# Designing a nanobody against an Aha1-like bacterial protein

The target is an Activator of Hsp90 ATPase homologue 1/2-like C-terminal domain-containing protein from Rhodospirillales bacterium TMPK1, possibly just one domain of it. The site combines a helix near the C-terminus with neighboring strands and loops. All structures and effects described here are unverified predictions from a computed model.

Target sequence: MTTITDIKIRRTYDVPAQRIYDAWTDPTQLRQWFTPGGTFEGDVRVGGTYQQSMPGSHCGGQSGTYLHLDPPRLIEFTWTSPNGTDGRETIVRIEILDLGTACELVLTHMRLPDDKMQGHAEGWTELGNLLAKHVGSK

Starting nanobody: QVQLQESGGGLVQPGGSLRLSCAASGFTFSIYFARWYRQAPGEEREFVAFILWSDGSTNYADSVKGRFTISRDNGKNTLYLQMNSLKPEDTAVYFCVALFDDFEKSWGQGTQVTVSS

The two are predicted to dock like this:
């Protein structure tokens, strides 16, 4: 039996899908919940690039390129950091299922080195808590 | 490569207090969140406390609520655990763990806390 090695994190938010899509694609919002007190510089369009970091980071943050943007259901981008991915380009896919006044988000993180998976799974899980707080969801 | 080192463990009477520290060294990364865990002999590792670095919000295991306080020093990448009203069941090796802003995870080597009855 082949085990899939991608990270997959699933969470329901008590806000419409467009609210979650906007939170992931608006640099002003990203600076509030994703890099609070830090930086986000990006051109949020297919083929656009981004660079981000938390405050006090001396060894860089993350950078990448937007691969797919299909509001409100799909965001996909590359994710590279010198230490967190050993400089390897990885792929993050965010799928948002519209449930009316709520939505379900599935984050899939592909191509991570095996030894970086646990840290990223924990990081994405905690970021999900910050996103819920940001949009006023439980 | 970032390394975590705990300190401040030792022997203390029931009802006493200890303050544990956990310092990060190596290349400077920002801590995203951190936890304290503990492990008594023959037991599984038990969650003790959590802190989110950005806003200082905390969570505690029920067994330590009201007695233990997790805190941080943003300027030094240092984590603390103030342990008050110590009980013999708090006897364990205490470990810090941090997730850094690049989602790298690191564990400390542990410090022994012994509460003698």
């Amino acid at each position: 039996m082949t085990t899939i090695t991608d990270i997959k994190i699933r969470r329901t938010y008590d806000v419409p899908a467009q609210r979650i899509y906007d939170a992931w694609t608006d640099p002003t919002q990203l600076r509030q919940w994703f890099t609070p007190g830090g930086t986000f510089e990006g051109d949020v369009r297919v083929g656009g690039t981004y660079q981000q970091s938390m405050p006090g980071s001396h060894c860089g943050g993350q950078s990448g390129t937007y691969l797919h943007l299909d509001p409100p259901r799909l965001i996909e981008f590359t994710w590279t950091s010198p230490n967190g991915t050993d400089g390897r380009e990885t792929i993050v896919r965010i799928e948002i299922l519209d449930l009316g006044t709520a939505c379900e988000l599935v984050l899939t993180h592909m191509r991570l080195p095996d030894d970086k998976m646990q840290g990223h799974a924990e990081g994405w899980t905690e970021l999900g808590n910050l996103l819920a707080k940001h949009v006023g969801s439980k | 490569q970032v390394q975590l080192q705990e300190s401040g463990g030792g022997l203390v009477q029931p009802g006493g207090s200890l303050r544990l520290s956990c310092a990060a060294s190596g290349f400077t990364f920002s801590i995203y969140f951190a936890r304290w865990y503990r492990q008594a002999p023959g037991e599984e590792r038990e969650f003790v406390a959590f802190i989110l670095w950005s806003d200082g919000s905390t969570n505690y295991a029920d067994s330590v609520k009201g007695r233990f306080t997790i805190s941080r020093d943003n300027g030094k990448n240092t984590l603390y655990l103030q342990m008050n009203s110590l009980k013999p069941e708090d006897t364990a090796v205490y470990f810090c763990v941090a997730l850094f802003d690049d989602f790298e995870k690191s564990w400390g080597q542990g410090t022994q806390v012994t509460v003698s009855s």

Numbering runs sequentially along each chain rather than following an antibody scheme. Mutations are always in the binder. Each candidate is made from the template, the best design so far, which is initially the starting nanobody.

1. Is F29->S/L99->R worth synthesizing for tighter binding? No, it is predicted to bind far worse. In the template, F29 in CDR1 rests against target C59 and N83, and L99 in CDR3 against target G119. The candidate has no reliable bound structure, so its contacts cannot explain the loss, and neither mutation can be blamed individually.

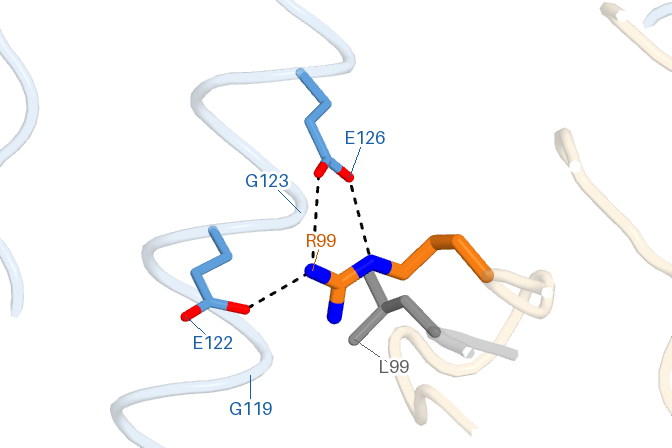
L99->R near target G119, E122, G123 and E126, with the old side chain gray, the new one orange and target residues blue. Here and below, any dashes link polar atoms that lie close in one sampled model; a bond that most other predictions lack is treated as absent in the text.

2. Which binds more strongly, R35->L or the template? The template, by a wide predicted margin. Binder R35, at the end of CDR1, forms a salt bridge with target E122. Leucine cannot, and the model finds no convincing placement for the candidate. This template probably depends on that charge pair.

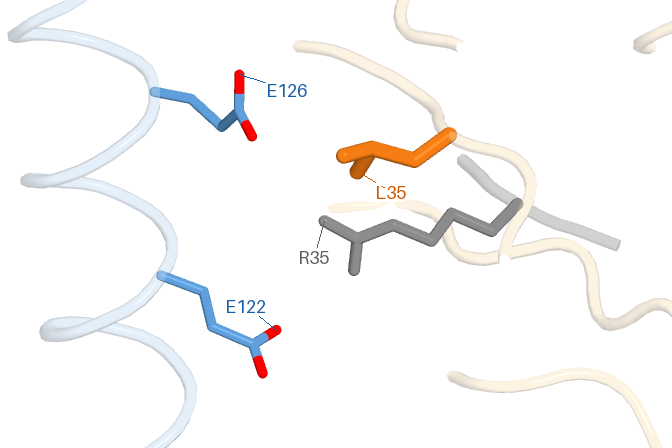
R35->L beside target E122 and E126.

3. How does binding shift, if at all, with F29->S/D101->F? It is predicted to shift upward, and this candidate becomes the template. In CDR3, D101 touches target M54 and hydrogen bonds to target S57. F101 instead spreads across target F34, T35, Q52, S53, M54, G61 and Q62, keeping the backbone hydrogen bond to Q62. Binder S29 only grazes target H58 and G60.

Elsewhere, binder T28 gains a hydrogen bond to target N83, Y32 one to the target F34 backbone, and R35 a salt bridge to target E126. Binder S30 loses its bond to the target S57 backbone, and Y32 leaves target L130. Burial of the new ring is a plausible source of the gain, though the mutations are not separated.

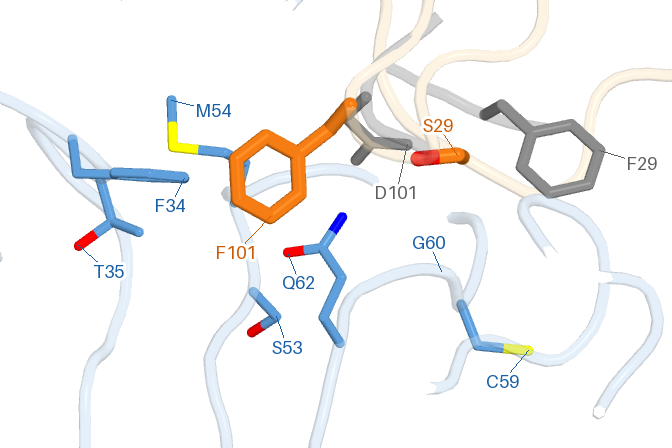
D101->F and F29->S with target F34, T35, S53, M54, C59, G60 and Q62.

4. What does F33->V do to the strength of the complex? It weakens it in the model. F33 in CDR1 lies against target E122 and E126, while valine reaches only E126. Binder Y32 also loses its hydrogen bond to target F34, and binder L52 its contact with target L130. Valine may be too small to support this arrangement.

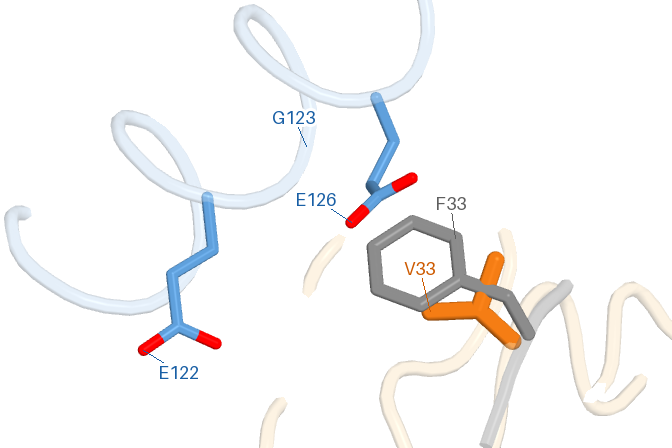
F33->V beside target E122, G123 and E126.

5. Would R35->K/F103->V be worth making for a tighter complex? No, much weaker binding is expected. Binder R35 bridges target E122 and E126, and F103 in CDR3 nestles among target W79, H120, G123, W124 and L127. No dependable complex emerges for the candidate. Valine probably underfills that largely aromatic pocket, although lysine may also be a poor substitute for arginine's broad charged tip.

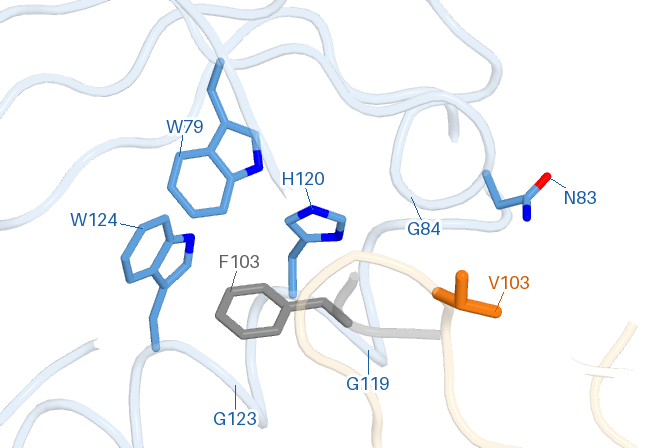
F103->V, laid onto the template's pose, with target W79, N83, G84, G119, H120, G123 and W124.

6. How does F50->R rank against the template? They look equivalent in predicted binding, so the template stays. F50 in CDR2 leans on target E126, and arginine forms a salt bridge with that same residue. The charge pair apparently just makes up for the lost ring contact.

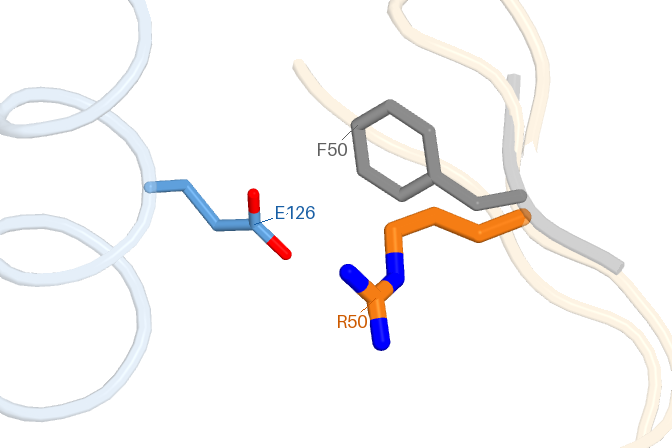
F50->R beside target E126.

7. Can you tell how binding shifts with F33->Y/F101->Q/E104->G? The prediction shifts sharply downward. The mutations add a hydroxyl to the ring lying against target E122 and E126, replace the ring covering the target M54 patch with a polar amide, and remove the side chain in CDR3 that pairs with target K116. Any of these could hurt, and without a trustworthy structure their shares are unknown.

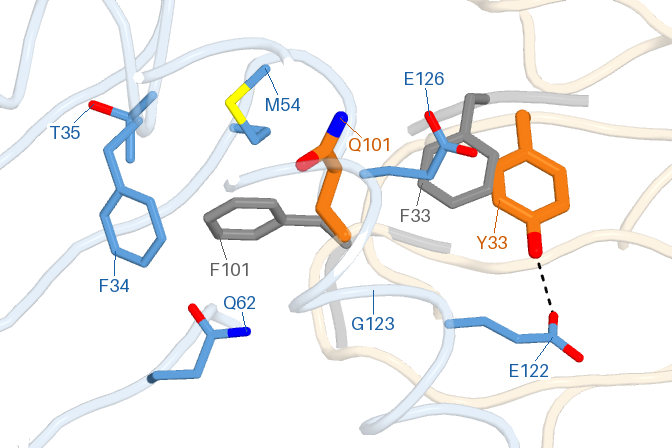
F101->Q and F33->Y with target F34, T35, M54, Q62, E122, G123 and E126.

8. What does F101->R/K105->L do to the complex? It greatly weakens predicted binding. Binder R101 touches target M54 and P55 and hydrogen bonds to the P55 backbone, but abandons the rest of phenylalanine's patch, including the bond to Q62. In CDR3, L105 contacts target Q118, G119 and E122 without lysine's salt bridge to E122. Binder L52, S54 and D102 lose contacts too. Both the vacated patch and the missing charge pair may contribute.

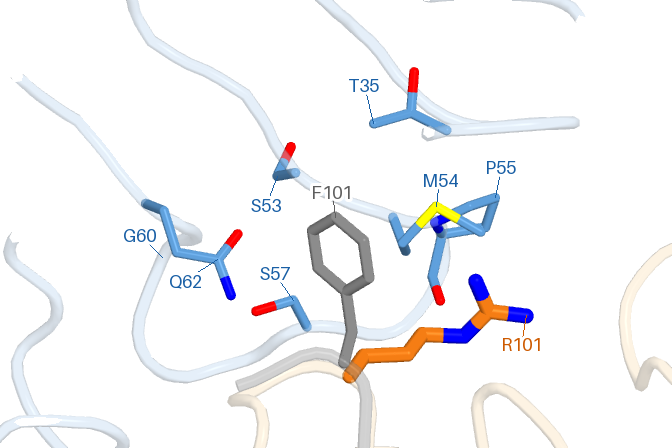
F101->R with target T35, S53, M54, P55, S57, G60 and Q62.

9. Is T28->V/D102->N worth synthesizing to improve affinity? No, its predicted binding is weaker. T28 in CDR1 hydrogen bonds to target N83 and, backbone to backbone, to target C59 and G60. Valine lacks the hydroxyl and merely brushes this loop. In CDR3, N102 keeps aspartate's contact with target G84, while binder S30 regains its bond to the target S57 backbone. The contacts point toward position 28, but an effect of removing the charge at 102 cannot be excluded.

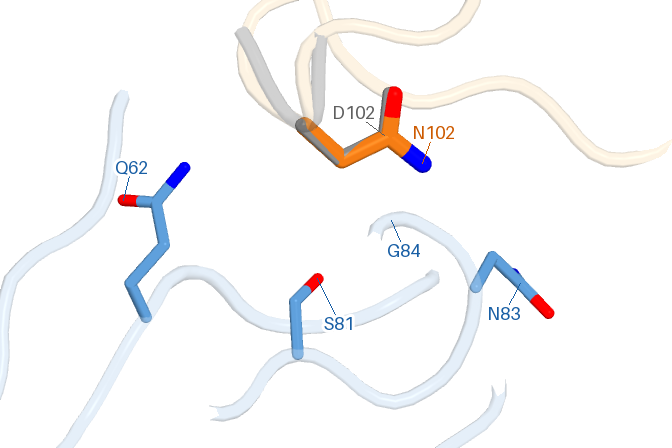
D102->N near target Q62, S81, N83 and G84.

10. Between S54->G/F101->D and the template, which binds more strongly? The model favors the template. Restored binder D101 hydrogen bonds to target S57, Q62 and the M54 backbone, yet covers much less of the patch than phenylalanine. In CDR2, G54 largely gives up serine's contact with target P36, which binder L52 picks up. Alongside candidate 3, this suggests that the ring is worth more than the extra polar bonds, though the glycine may also cost something.

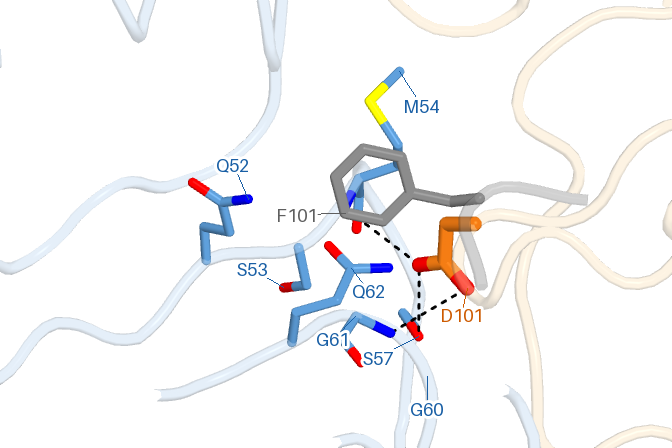
F101->D with target Q52, S53, M54, S57, G60, G61 and Q62.

11. Which way, if any, does binding move with F33->I/R35->L/S57->I? It moves upward in the prediction, making this the new template. Binder I33 contacts target L130 instead of E122 and E126. Binder L35 rests on target E126, giving up both of arginine's salt bridges. In CDR2, I57 meets target K133, where serine had no steady contact.

The surroundings rearrange as well. Binder F50 moves from target E126 to N129 and L130, and framework Y37 hydrogen bonds to target E126. Binder T28 and S30 lose bonds to target N83 and P55, respectively. R35->L was very costly alone in candidate 2, so its effect evidently depends on context. Nonpolar packing along the helix may now compensate for the missing charge.

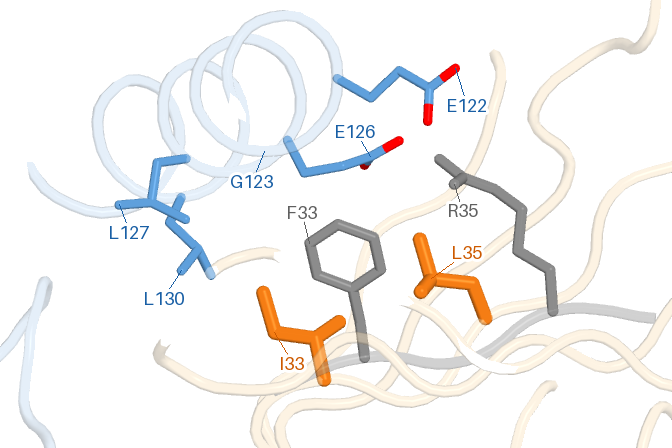
F33->I and R35->L with target E122, G123, E126, L127 and L130.

12. What effect does S54->Y/I57->V have on the strength of the complex? It is expected to weaken it. Binder Y54 lies against target G37 and P55 but loses serine's hydrogen bond to the target P36 backbone. Binder V57 still reaches target K133. Despite new contacts from binder S30 and L99, binder L35 leaves target E126, F50 leaves target N129, and K105 loses its salt bridge to target E122. The bulky tyrosine may nudge the binder out of position, though the shorter valine could contribute.

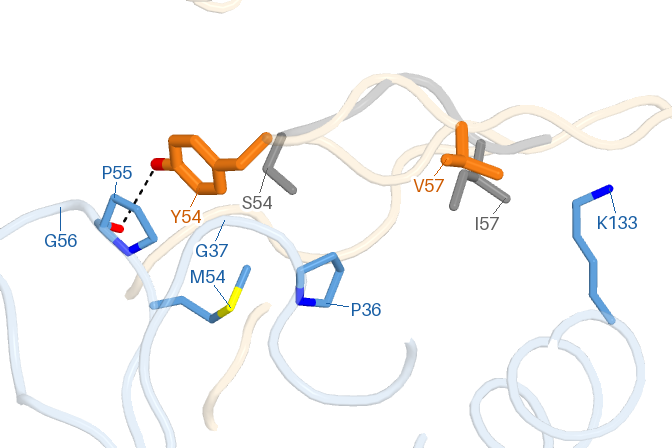
S54->Y and I57->V with target P36, G37, M54, P55, G56 and K133.

13. If the goal is tighter binding, is Y32->N worth making? No, predicted binding falls steeply. Y32 in CDR1 hydrogen bonds to the target F34 backbone while its ring contacts target M54 and L127. The candidate cannot be placed with confidence. Asparagine is polar too, but probably too short to span these parts of the site. As the only mutation, it marks Y32 as important.

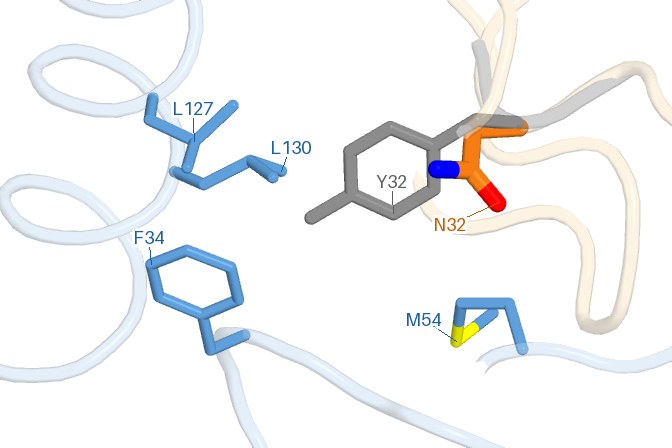
Y32->N, laid onto the template's pose, with target F34, M54, L127 and L130.

14. Which ranks higher, F50->V or the template? The template is predicted to bind far more strongly. Binder F50 covers target N129 and L130, whereas valine touches only target E126. Binder L35 also loses target E126, and L52 loses target P36. Since arginine was tolerated here in an earlier template, reach may matter more than aromaticity itself.

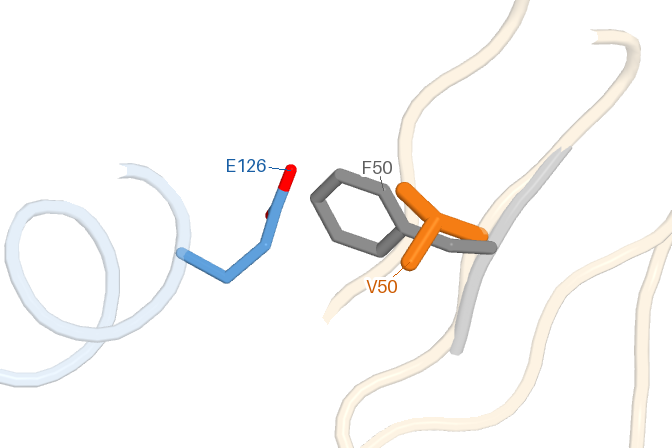
F50->V near target E126, with the old binder laid onto the new pose.

15. Is there any shift in binding with L52->Y/F103->L? The model gives a large downward shift. L52 in CDR2 sits between target P36 and L130, and binder F103 contacts target H120, G123, W124 and L127. No credible bound arrangement is found for the candidate. Tyrosine may crowd the first spot, or leucine may fit the second less well than a flat ring.

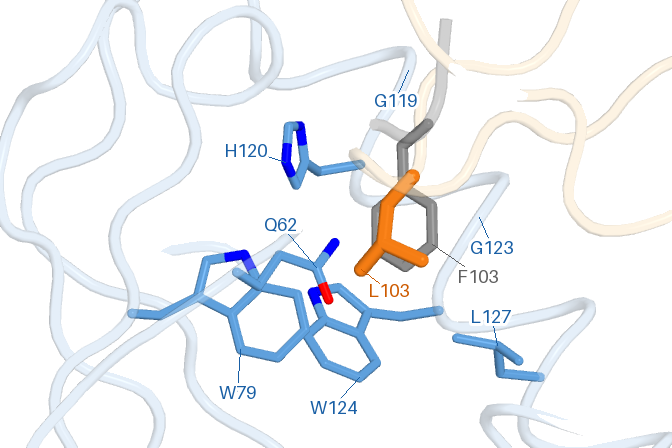
F103->L with target Q62, W79, G119, H120, G123, W124 and L127.

16. What does F27->R do to binding strength? Nothing notable is predicted, and the template is kept. F27 in CDR1 has no lasting target contact in this template. Arginine touches and hydrogen bonds to target H58, but such a bond at the rim probably gains little over bonding to water.

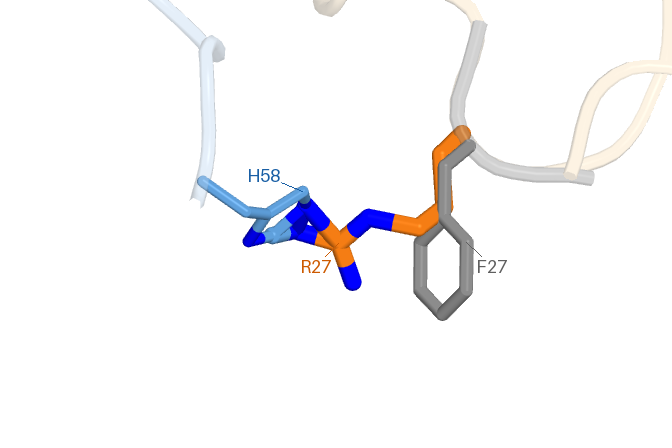
F27->R beside target H58.

17. Is L99->R worth synthesizing for higher affinity? Yes, it is predicted to bind better and becomes the template. Binder L99 hardly reaches target E126, while arginine forms salt bridges with both E122 and E126. Binder F50 adds contact with target E126 and N59 with target N129, although binder Y37 loses its hydrogen bond to E126.

R99 seems to take over the role R35 once played. The same mutation was part of the heavy loss in candidate 1, where R35 was still present and two arginines may have competed for the same acidic patch. Other differences between those designs leave that explanation tentative.

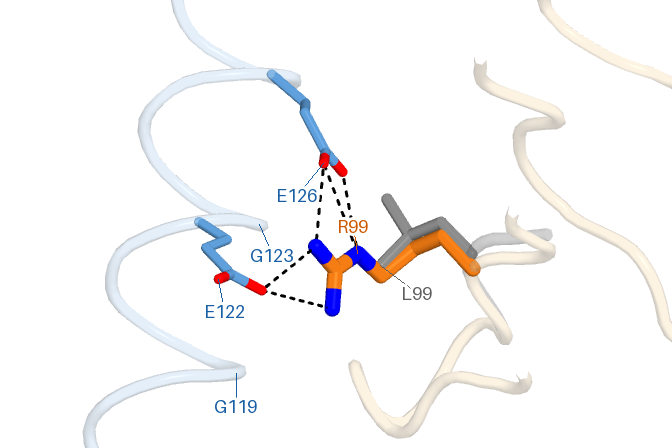
L99->R with target G119, E122, G123 and E126.

18. How does S54->M/R99->N/F103->V compare with the template? The template is much stronger in the model. Binder S54 only skims target P36 and M54, so methionine adds bulk at a marginal contact. Asparagine removes the charge facing target E122 and E126, and valine takes the ring out of the target W79 and W124 pocket. The candidate's placement is uncertain, so the last two changes are likely causes but neither is established.

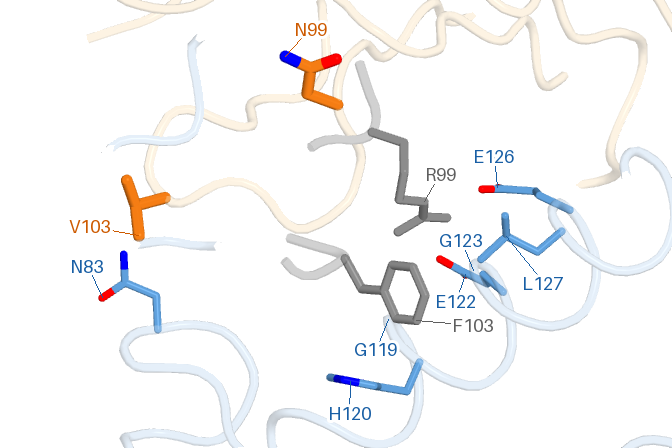
F103->V and R99->N, laid onto the template's pose, with target N83, G119, H120, E122, G123, E126 and L127.

The best design overall is candidate 17, carrying F29->S/F33->I/R35->L/S57->I/L99->R/D101->F. It is predicted to bind far better than the starting nanobody, with a confidently modelled interface.

Final nanobody: QVQLQESGGGLVQPGGSLRLSCAASGFTSSIYIALWYRQAPGEEREFVAFILWSDGITNYADSVKGRFTISRDNGKNTLYLQMNSLKPEDTAVYFCVARFFDFEKSWGQGTQVTVSS

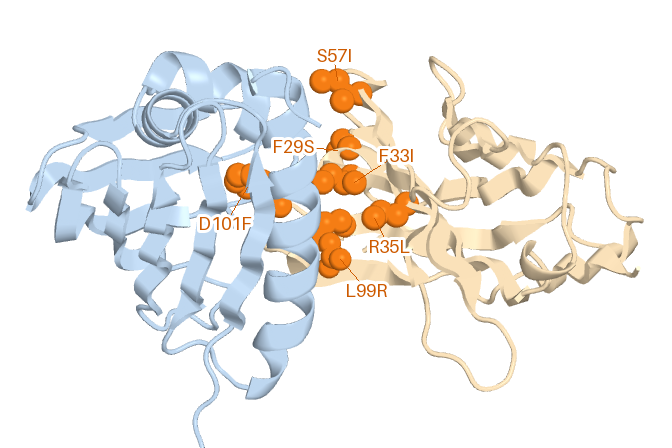
The final complex, with the target pale blue, the binder pale orange and side chains that differ from the start as orange spheres.

For this target, the predictions favor an aromatic core in the binder. F101 covers the patch around target F34, M54 and Q62, F103 fills the pocket by target W79 and W124, and Y32 links the target F34 backbone with M54 and L127. Every candidate that replaces one of these rings fares worse, although only Y32 is changed alone.

They also favor positive charge facing target E122 and E126, with an arginine at binder position 99 or, in earlier templates, 35. Binder K105 adds a salt bridge to target E122, and E104 pairs with target K116. Farther along the helix, a long side chain at binder position 50 and nonpolar L52 and I57 suit the surface around target N129, L130 and K133.

The predictions argue against shrinking binder positions 32, 33 or 50 to the small residues tried and, less certainly, against a polar side chain at 101, a smaller one at 103 or bulk at 52 and 54. Removing the arginine from the acidic patch without compensating changes is also disfavored, while an extra polar contact at the rim appears to offer little.